User: The target is a WXG100 family type VII secretion target from Nocardioides.

Target sequence: MTVNLTHDSMRRAIAALAKASHQLAEDSARADLRVTAFLDSGWSGVAAERFDEAWQEWKTAAEQVQDGLTSMSELVKAAHADLVHQDDESQRRLDSLAQRLVDRLG

Starting minibinder: DELKEIKKELKKLKKQQEKIEEILKELKDLSKSFPDFSPVFQKELDELSDELSPLYKPLKKIYEAIKELEEEEES

Predicted structure:
Amino acid sequence: MTVNLTHDSMRRAIAALAKASHQLAEDSARADLRVTAFLDSGWSGVAAERFDEAWQEWKTAAEQVQDGLTSMSELVKAAHADLVHQDDESQRRLDSLAQRLVDRLG
Amino acid sequence: DELKEIKKELKKLKKQQEKIEEILKELKDLSKSFPDFSPVFQKELDELSDELSPLYKPLKKIYEAIKELEEEEES
């Protein structure tokens, strides 16, 4: 069993998820400043309206992804902390849950 | 020129979406190594994967709208 590999994978996942969330938020905000400046510069008409609508749609979806990435990073962090701080107790709890699942299937 | 800068920012956003897809793939692999003891983790992973998919359609619409704006600017 590669416990050290699991710890490393979890730490990398926590960092990658948090970084991805922050990077998406930062890049989205930068793009939004440029979009807002462009639309405020006097562009109007059907194409400008379609651009604005699609941009708002993308921003809304991106915010959901940002929230999801942050939530996932926190879930991995909590699982990793449990593994680190409650080594024997965490393992016994996991074994007990696994046994209950096997019993229900059996 | 503003549209050109906006296109540069959209390219960065598209690359970020691709990186997020890679991260989710790695998380799916991780969950296979640690799968049966984290149903909350799997549910959140499924939800995030579902949230990522809707990003691609609006991004395509944005590029199409920029193309229309560029044509208006040149006329």
């Amino acid at each position: 069993m590669t416990v050290n590999l699991t710890h490393d994978s979890m730490r990398r996942a926590i960092a990658a998820l948090a970084k991805a969330s922050h990077q998406l938020a930062e890049d989205s905000a930068r793009a939004d400043l440029r979009v807002t400046a462009f639309l405020d510069s006097g562009w109007s008409g059907v194409a400008a309206e379609r651009f604005d609508e699609a941009w708002q749609e993308w921003k809304t979806a991106a915010e959901q992804v940002q929230d999801g990435l942050t939530s996932m990073s926190e879930l991995v962090k909590a699982a990793h902390a449990d593994l680190v701080h409650q080594d024997d107790e965490s393992q016994r709890r996991l074994d007990s849950l696994a046994q209950r699942l096997v019993d229900r299937l059996g | 020129d503003e549209l050109k800068e906006i296109k540069k920012e959209l390219k960065k956003l598209k690359k970020q979406q691709e990186k997020i897809e890679e991260i989710l793939k790695e998380l799916k692999d991780l969950s296979k190594s640690f799968p049966d003891f984290s149903p909350v983790f799997q549910k959140e992973l499924d939800e995030l994967s579902d949230e990522l998919s809707p990003l691609y359609k609006p991004l395509k619409k944005i590029y199409e709208a920029i193309k229309e704006l560029e044509e208006e600017e040149e006329s």

Reply: All structures and binding outcomes here come from computation, not experiment.

User: The first trial changes the binder's F to M at position 34 and A to D at position 65. What happens?

Reply: The pair ranks higher and becomes the running best. In the binder's loop, F34 only grazes target L94, whereas M34 settles against T6, M10 and L83, plausibly because its flexible, nonpolar chain fits there. In helix 2, D65 keeps target F51 but loses R50. Neither change can be credited alone.

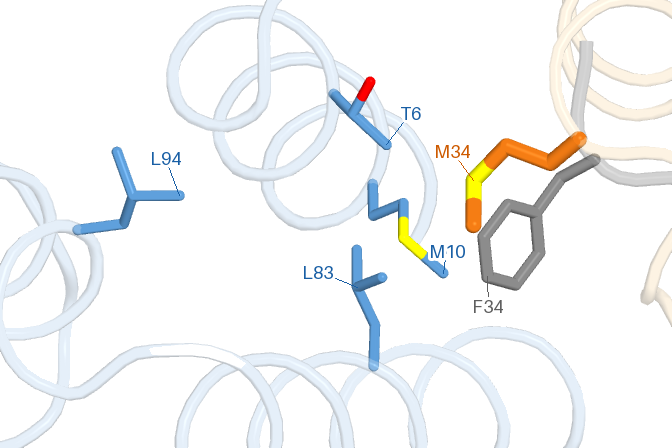
F to M at position 34, with the old side chain gray, the new orange, and target T6, M10, L83 and L94 blue. Throughout, dashed lines are the polar contacts of just the one model drawn; only those that persist from model to model count as bonds in the text.

User: What about L to I at position 55?

Reply: Predicted affinity decreases, so L55 stays. This helix 2 leucine rests on target W58, A61 and A62, and isoleucine loses A62. Branching nearer the backbone probably fits less well.

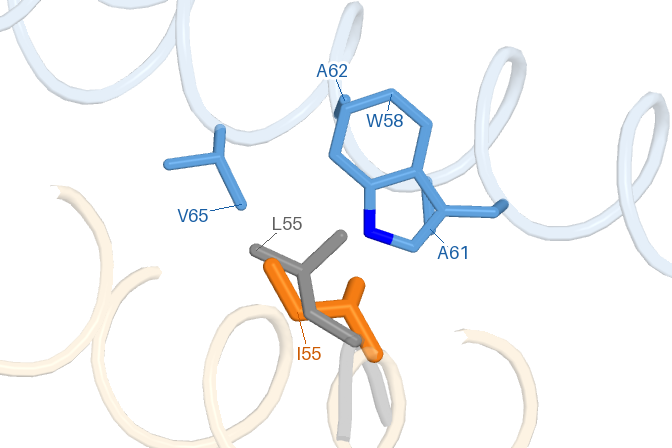
L to I at position 55, beside target W58, A61 and A62.

User: And L to W at position 13 with I to M at position 66?

Reply: The design ranks far lower and is dropped. Binder L13, in helix 1, normally meets target D27, W55 and W58, while I66 meets target F51. The variant cannot be placed reliably, so crowding by tryptophan is only a guess.

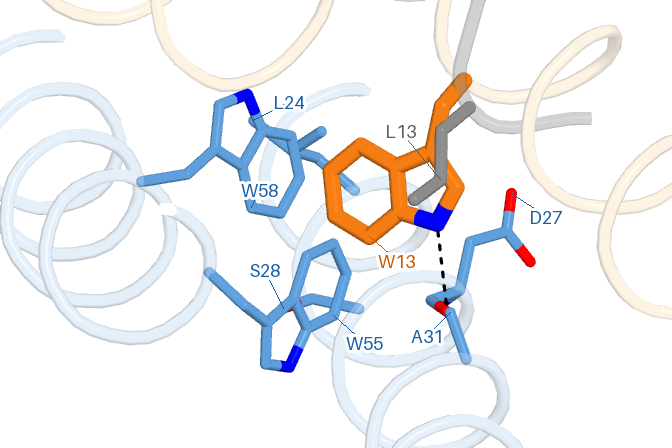
L to W at position 13, near target D27, W55 and W58.

User: How about F to Y at position 37 and L to W at position 69?

Reply: Together they are expected to hurt greatly, and neither is kept. The loop's F37 lies against target M10 and A79, but tyrosine holds no stable contact, perhaps because its hydroxyl suits that nonpolar patch poorly. Binder W69 keeps target W43 and trades F38 for F51, which binder D65 stops touching.

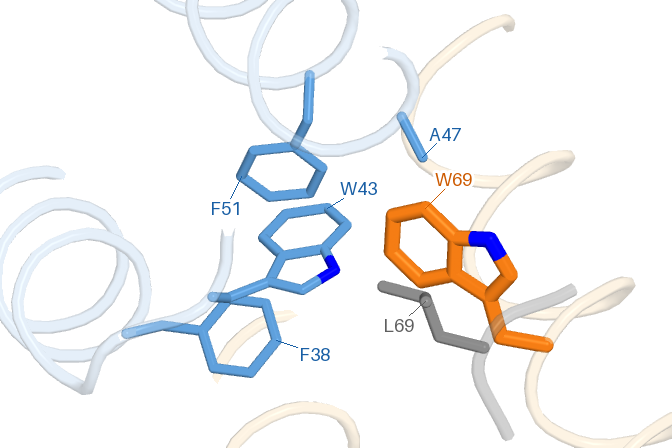
L to W at position 69, with target F38, W43 and F51.

User: What comes of E to N at position 2 with L to F at position 55?

Reply: Predicted affinity decreases sharply, and the running best stands. Binder E2 only brushes target R34 and F38, so an oversized ring at the well-packed position 55 is the likelier cause. No reliable bound arrangement emerges to confirm that.

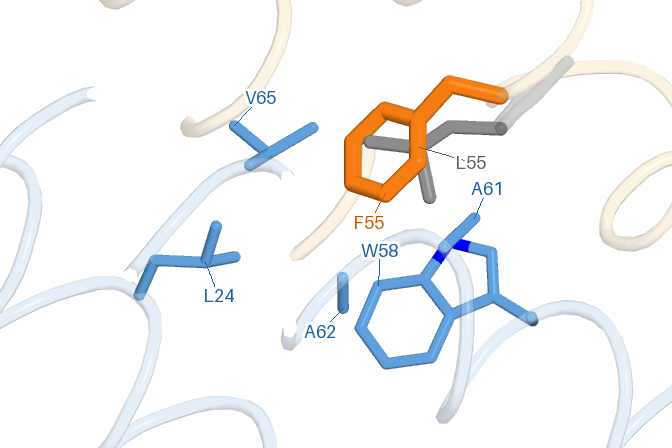
L to F at position 55, near target W58, A61 and A62.

User: And E to M at position 9?

Reply: It ranks about the same and is not adopted. In helix 1, E9 touches target A31. Methionine adds R30 and R34, and binder K12 gains a salt bridge to target D27, yet these contacts bring no evident benefit.

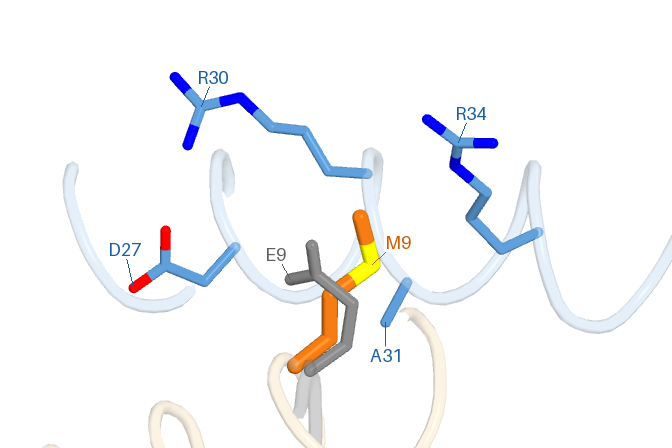
E to M at position 9, beside target R30, A31 and R34.

User: What about E to D at position 5 and M to D at position 34?

Reply: The pair is computed to be strongly unfavorable and is discarded. Binder D5 preserves the salt bridge to target R34, but D34 lets go of target T6, M10 and L83. Binder L27 and F37 also lose target M72 and A79, respectively. A short, charged side chain probably suits this largely nonpolar patch badly.

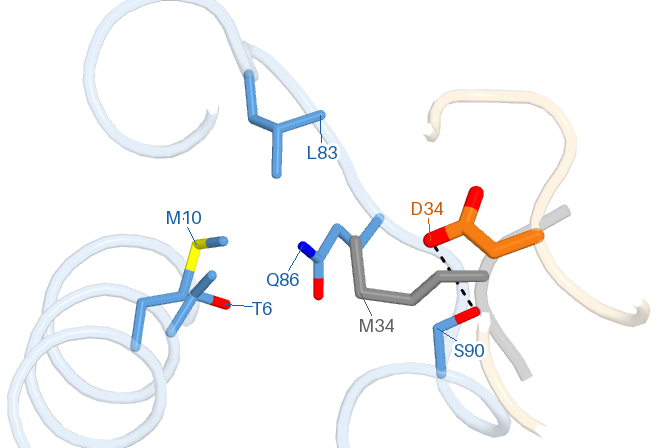
M to D at position 34, with target T6, M10 and L83.

User: How does L to V at position 30 fare?

Reply: It is expected to hurt, so L30 remains. Leucine reaches from helix 1 to target M10, while valine, apparently too short, makes no lasting contact.

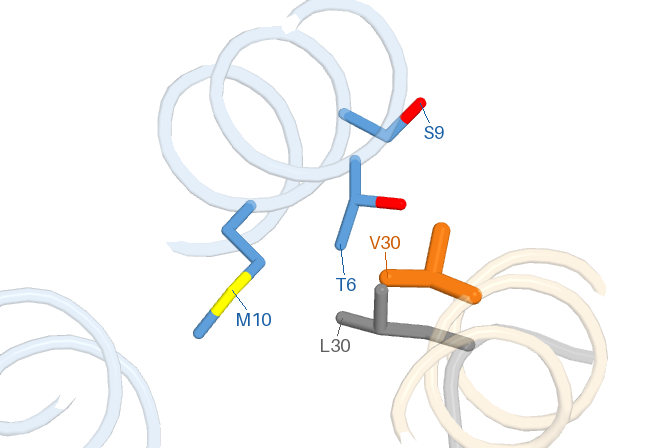
L to V at position 30, near target T6, S9 and M10.

User: And L to F at position 3 with F to V at position 37?

Reply: This ranks lower and is set aside. Either residue at binder position 3 touches target F38. The smaller V37 loses target M10 and A79, which may outweigh binder F41 gaining target L75.

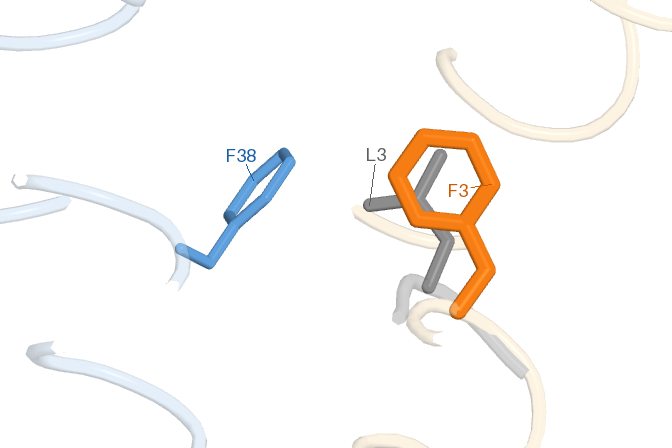
L to F at position 3, beside target F38.

User: What does P to K at position 58 do?

Reply: Predicted affinity increases, making this the running best. Proline sits against target E57 and W58, whereas lysine forms a salt bridge with E57 and lies along W58 and A61. Binder L10 and I62 gain target W55 and W58, respectively. Both the charge pairing and the removal of a proline from helix 2 may contribute.

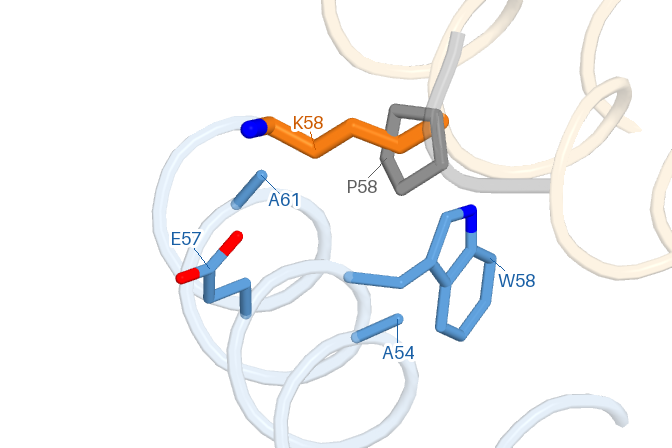
P to K at position 58, with target E57, W58 and A61.

User: How about F to E at position 41 and L to Q at position 55?

Reply: The result ranks far lower, and neither carries forward. Binder position 41 loses target M72 and V76, keeping only L75. Position 55 loses target A62 and W58, including a backbone hydrogen bond to the latter, and the binder's loop sheds contacts too. Polar side chains seem ill suited to this hydrophobic stretch.

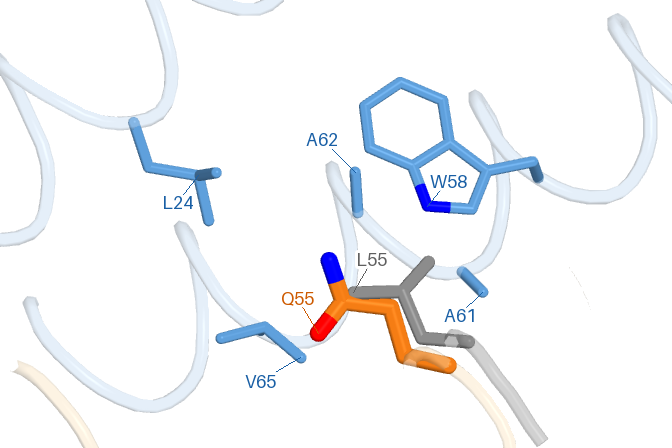
L to Q at position 55, near target W58, A61, A62 and V65.

User: And Q to T at position 16 with L to V at position 27?

Reply: These helix 1 changes are computed to be favorable and join the running best. Binder T16 still touches target Q23 and L24, but hydrogen-bonds to D27 instead of the A20 backbone. Binder V27 keeps target L17 and adds M72. Either the new polar pairing or the nonpolar fit could be responsible.

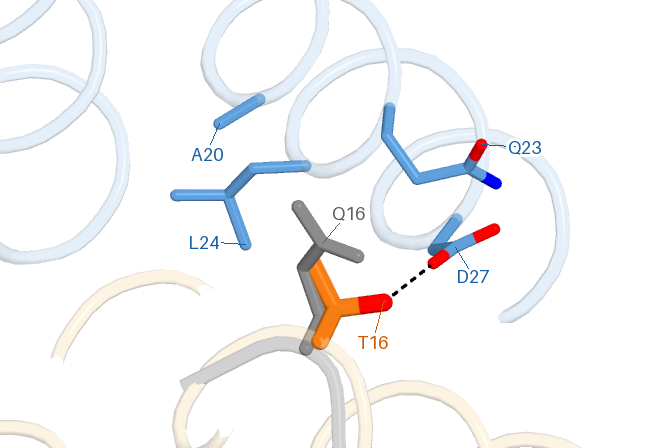
Q to T at position 16, with target A20, Q23, L24 and D27.

User: What about E to Q at position 9 and T to Q at position 16?

Reply: They are expected to hurt, so E9 and T16 stay. Uncharged Q9 loses the salt bridge and packing that E9 now has with target R30, while Q16 swaps target D27 for the A20 backbone. Either loss may matter, even though binder E5 gains a salt bridge to target R34.

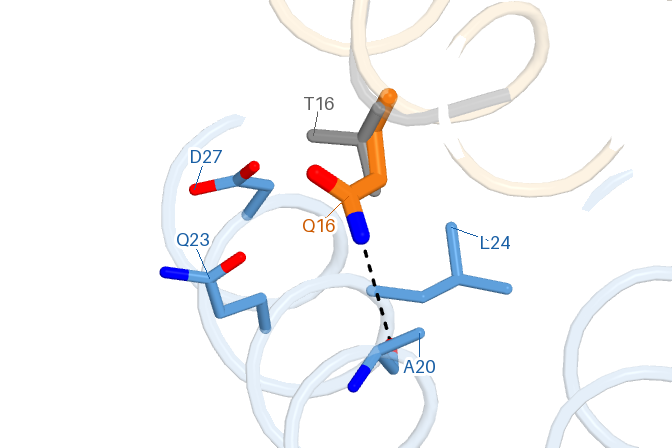
T to Q at position 16, beside target A20, Q23, L24 and D27.

User: How do S to Y at position 33 and I to V at position 62 fare?

Reply: Predicted affinity is essentially unchanged, and neither is kept. Binder position 33 has no stable target contact either way. In helix 2, V62 retains target F51, A54 and W55 but loses W58, while helix 1 contacts shift.

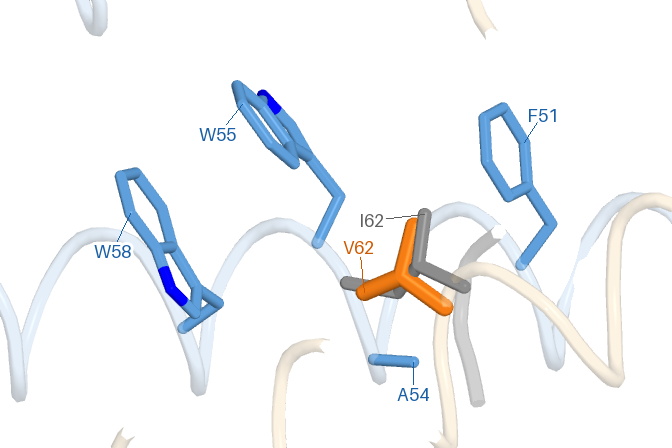
I to V at position 62, with target F51, A54, W55 and W58.

User: And L to I at position 13 with F to K at position 37?

Reply: The pair ranks level with the running best, which stays. Binder I13 preserves contact with target D27 and W58. Binder K37 loses target M10 but keeps A79 and forms a salt bridge with D82, possibly compensating.

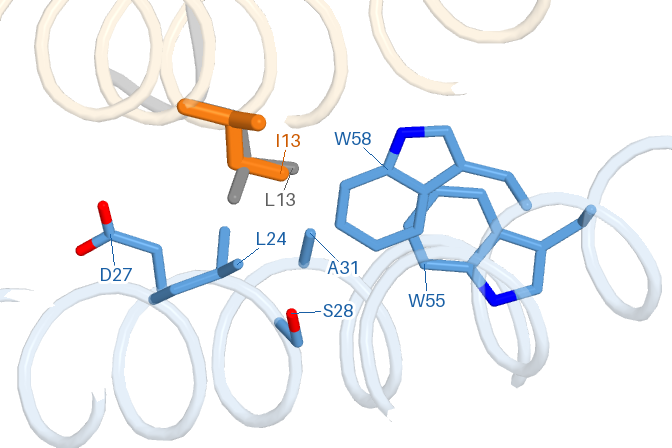
L to I at position 13, near target D27, W55 and W58.

User: What about I to V at position 62 alone?

Reply: It is computed to be about neutral, and I62 remains. The shorter valine again loses target W58. Binder I6 gains target F51, and binder L13 replaces L10 against target W55, so repacking may absorb the loss.

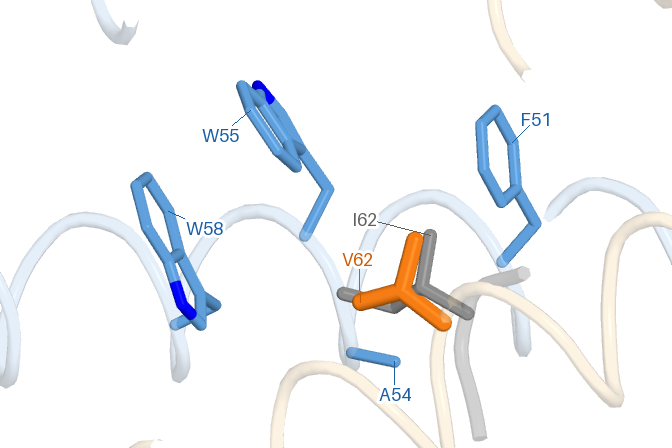
I to V at position 62, beside target F51, A54, W55 and W58.

User: Which design is best overall?

Reply: The one from trial 12, which ranks far higher than the start. It carries T16, V27, M34, K58 and D65, and its interface is predicted with confidence.

Final sequence: DELKEIKKELKKLKKTQEKIEEILKEVKDLSKSMPDFSPVFQKELDELSDELSPLYKKLKKIYEDIKELEEEEES

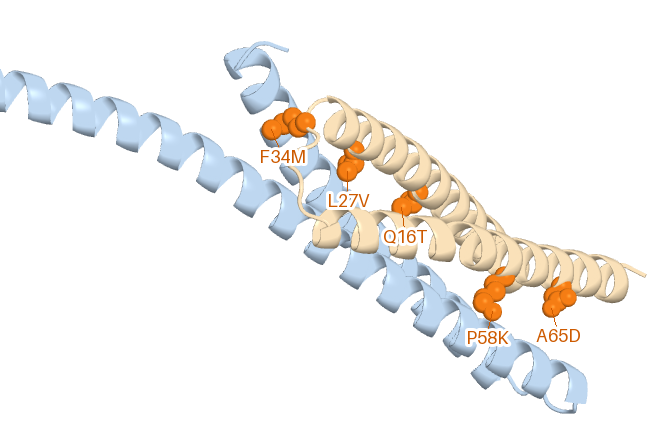
The final complex, with the target pale blue, the binder pale orange, and side chains that differ from the start as orange spheres.

User: What does this target want from a binder?

Reply: The predictions favor a long hydrophobic face. Binder L13, L55 and I62 gather around target W58, F41 covers target M72, L75 and V76, and L30, M34 and F37 surround target M10. Leucine looks best at 55, while 62 tolerates valine. In paired changes, 13 accepts isoleucine and 37 accepts a lysine that reaches target D82.

They also favor lysine over proline at binder position 58, although its salt bridge is absent from the final model. T16, hydrogen-bonded to target D27, is favored together with V27, as M34 is with D65.

They disfavor shortening binder L30 to valine and, on evidence from paired changes only, acidic residues at 34 or 41, tyrosine or valine at 37, glutamine at 55, and bulky rings at 13, 55 or 69.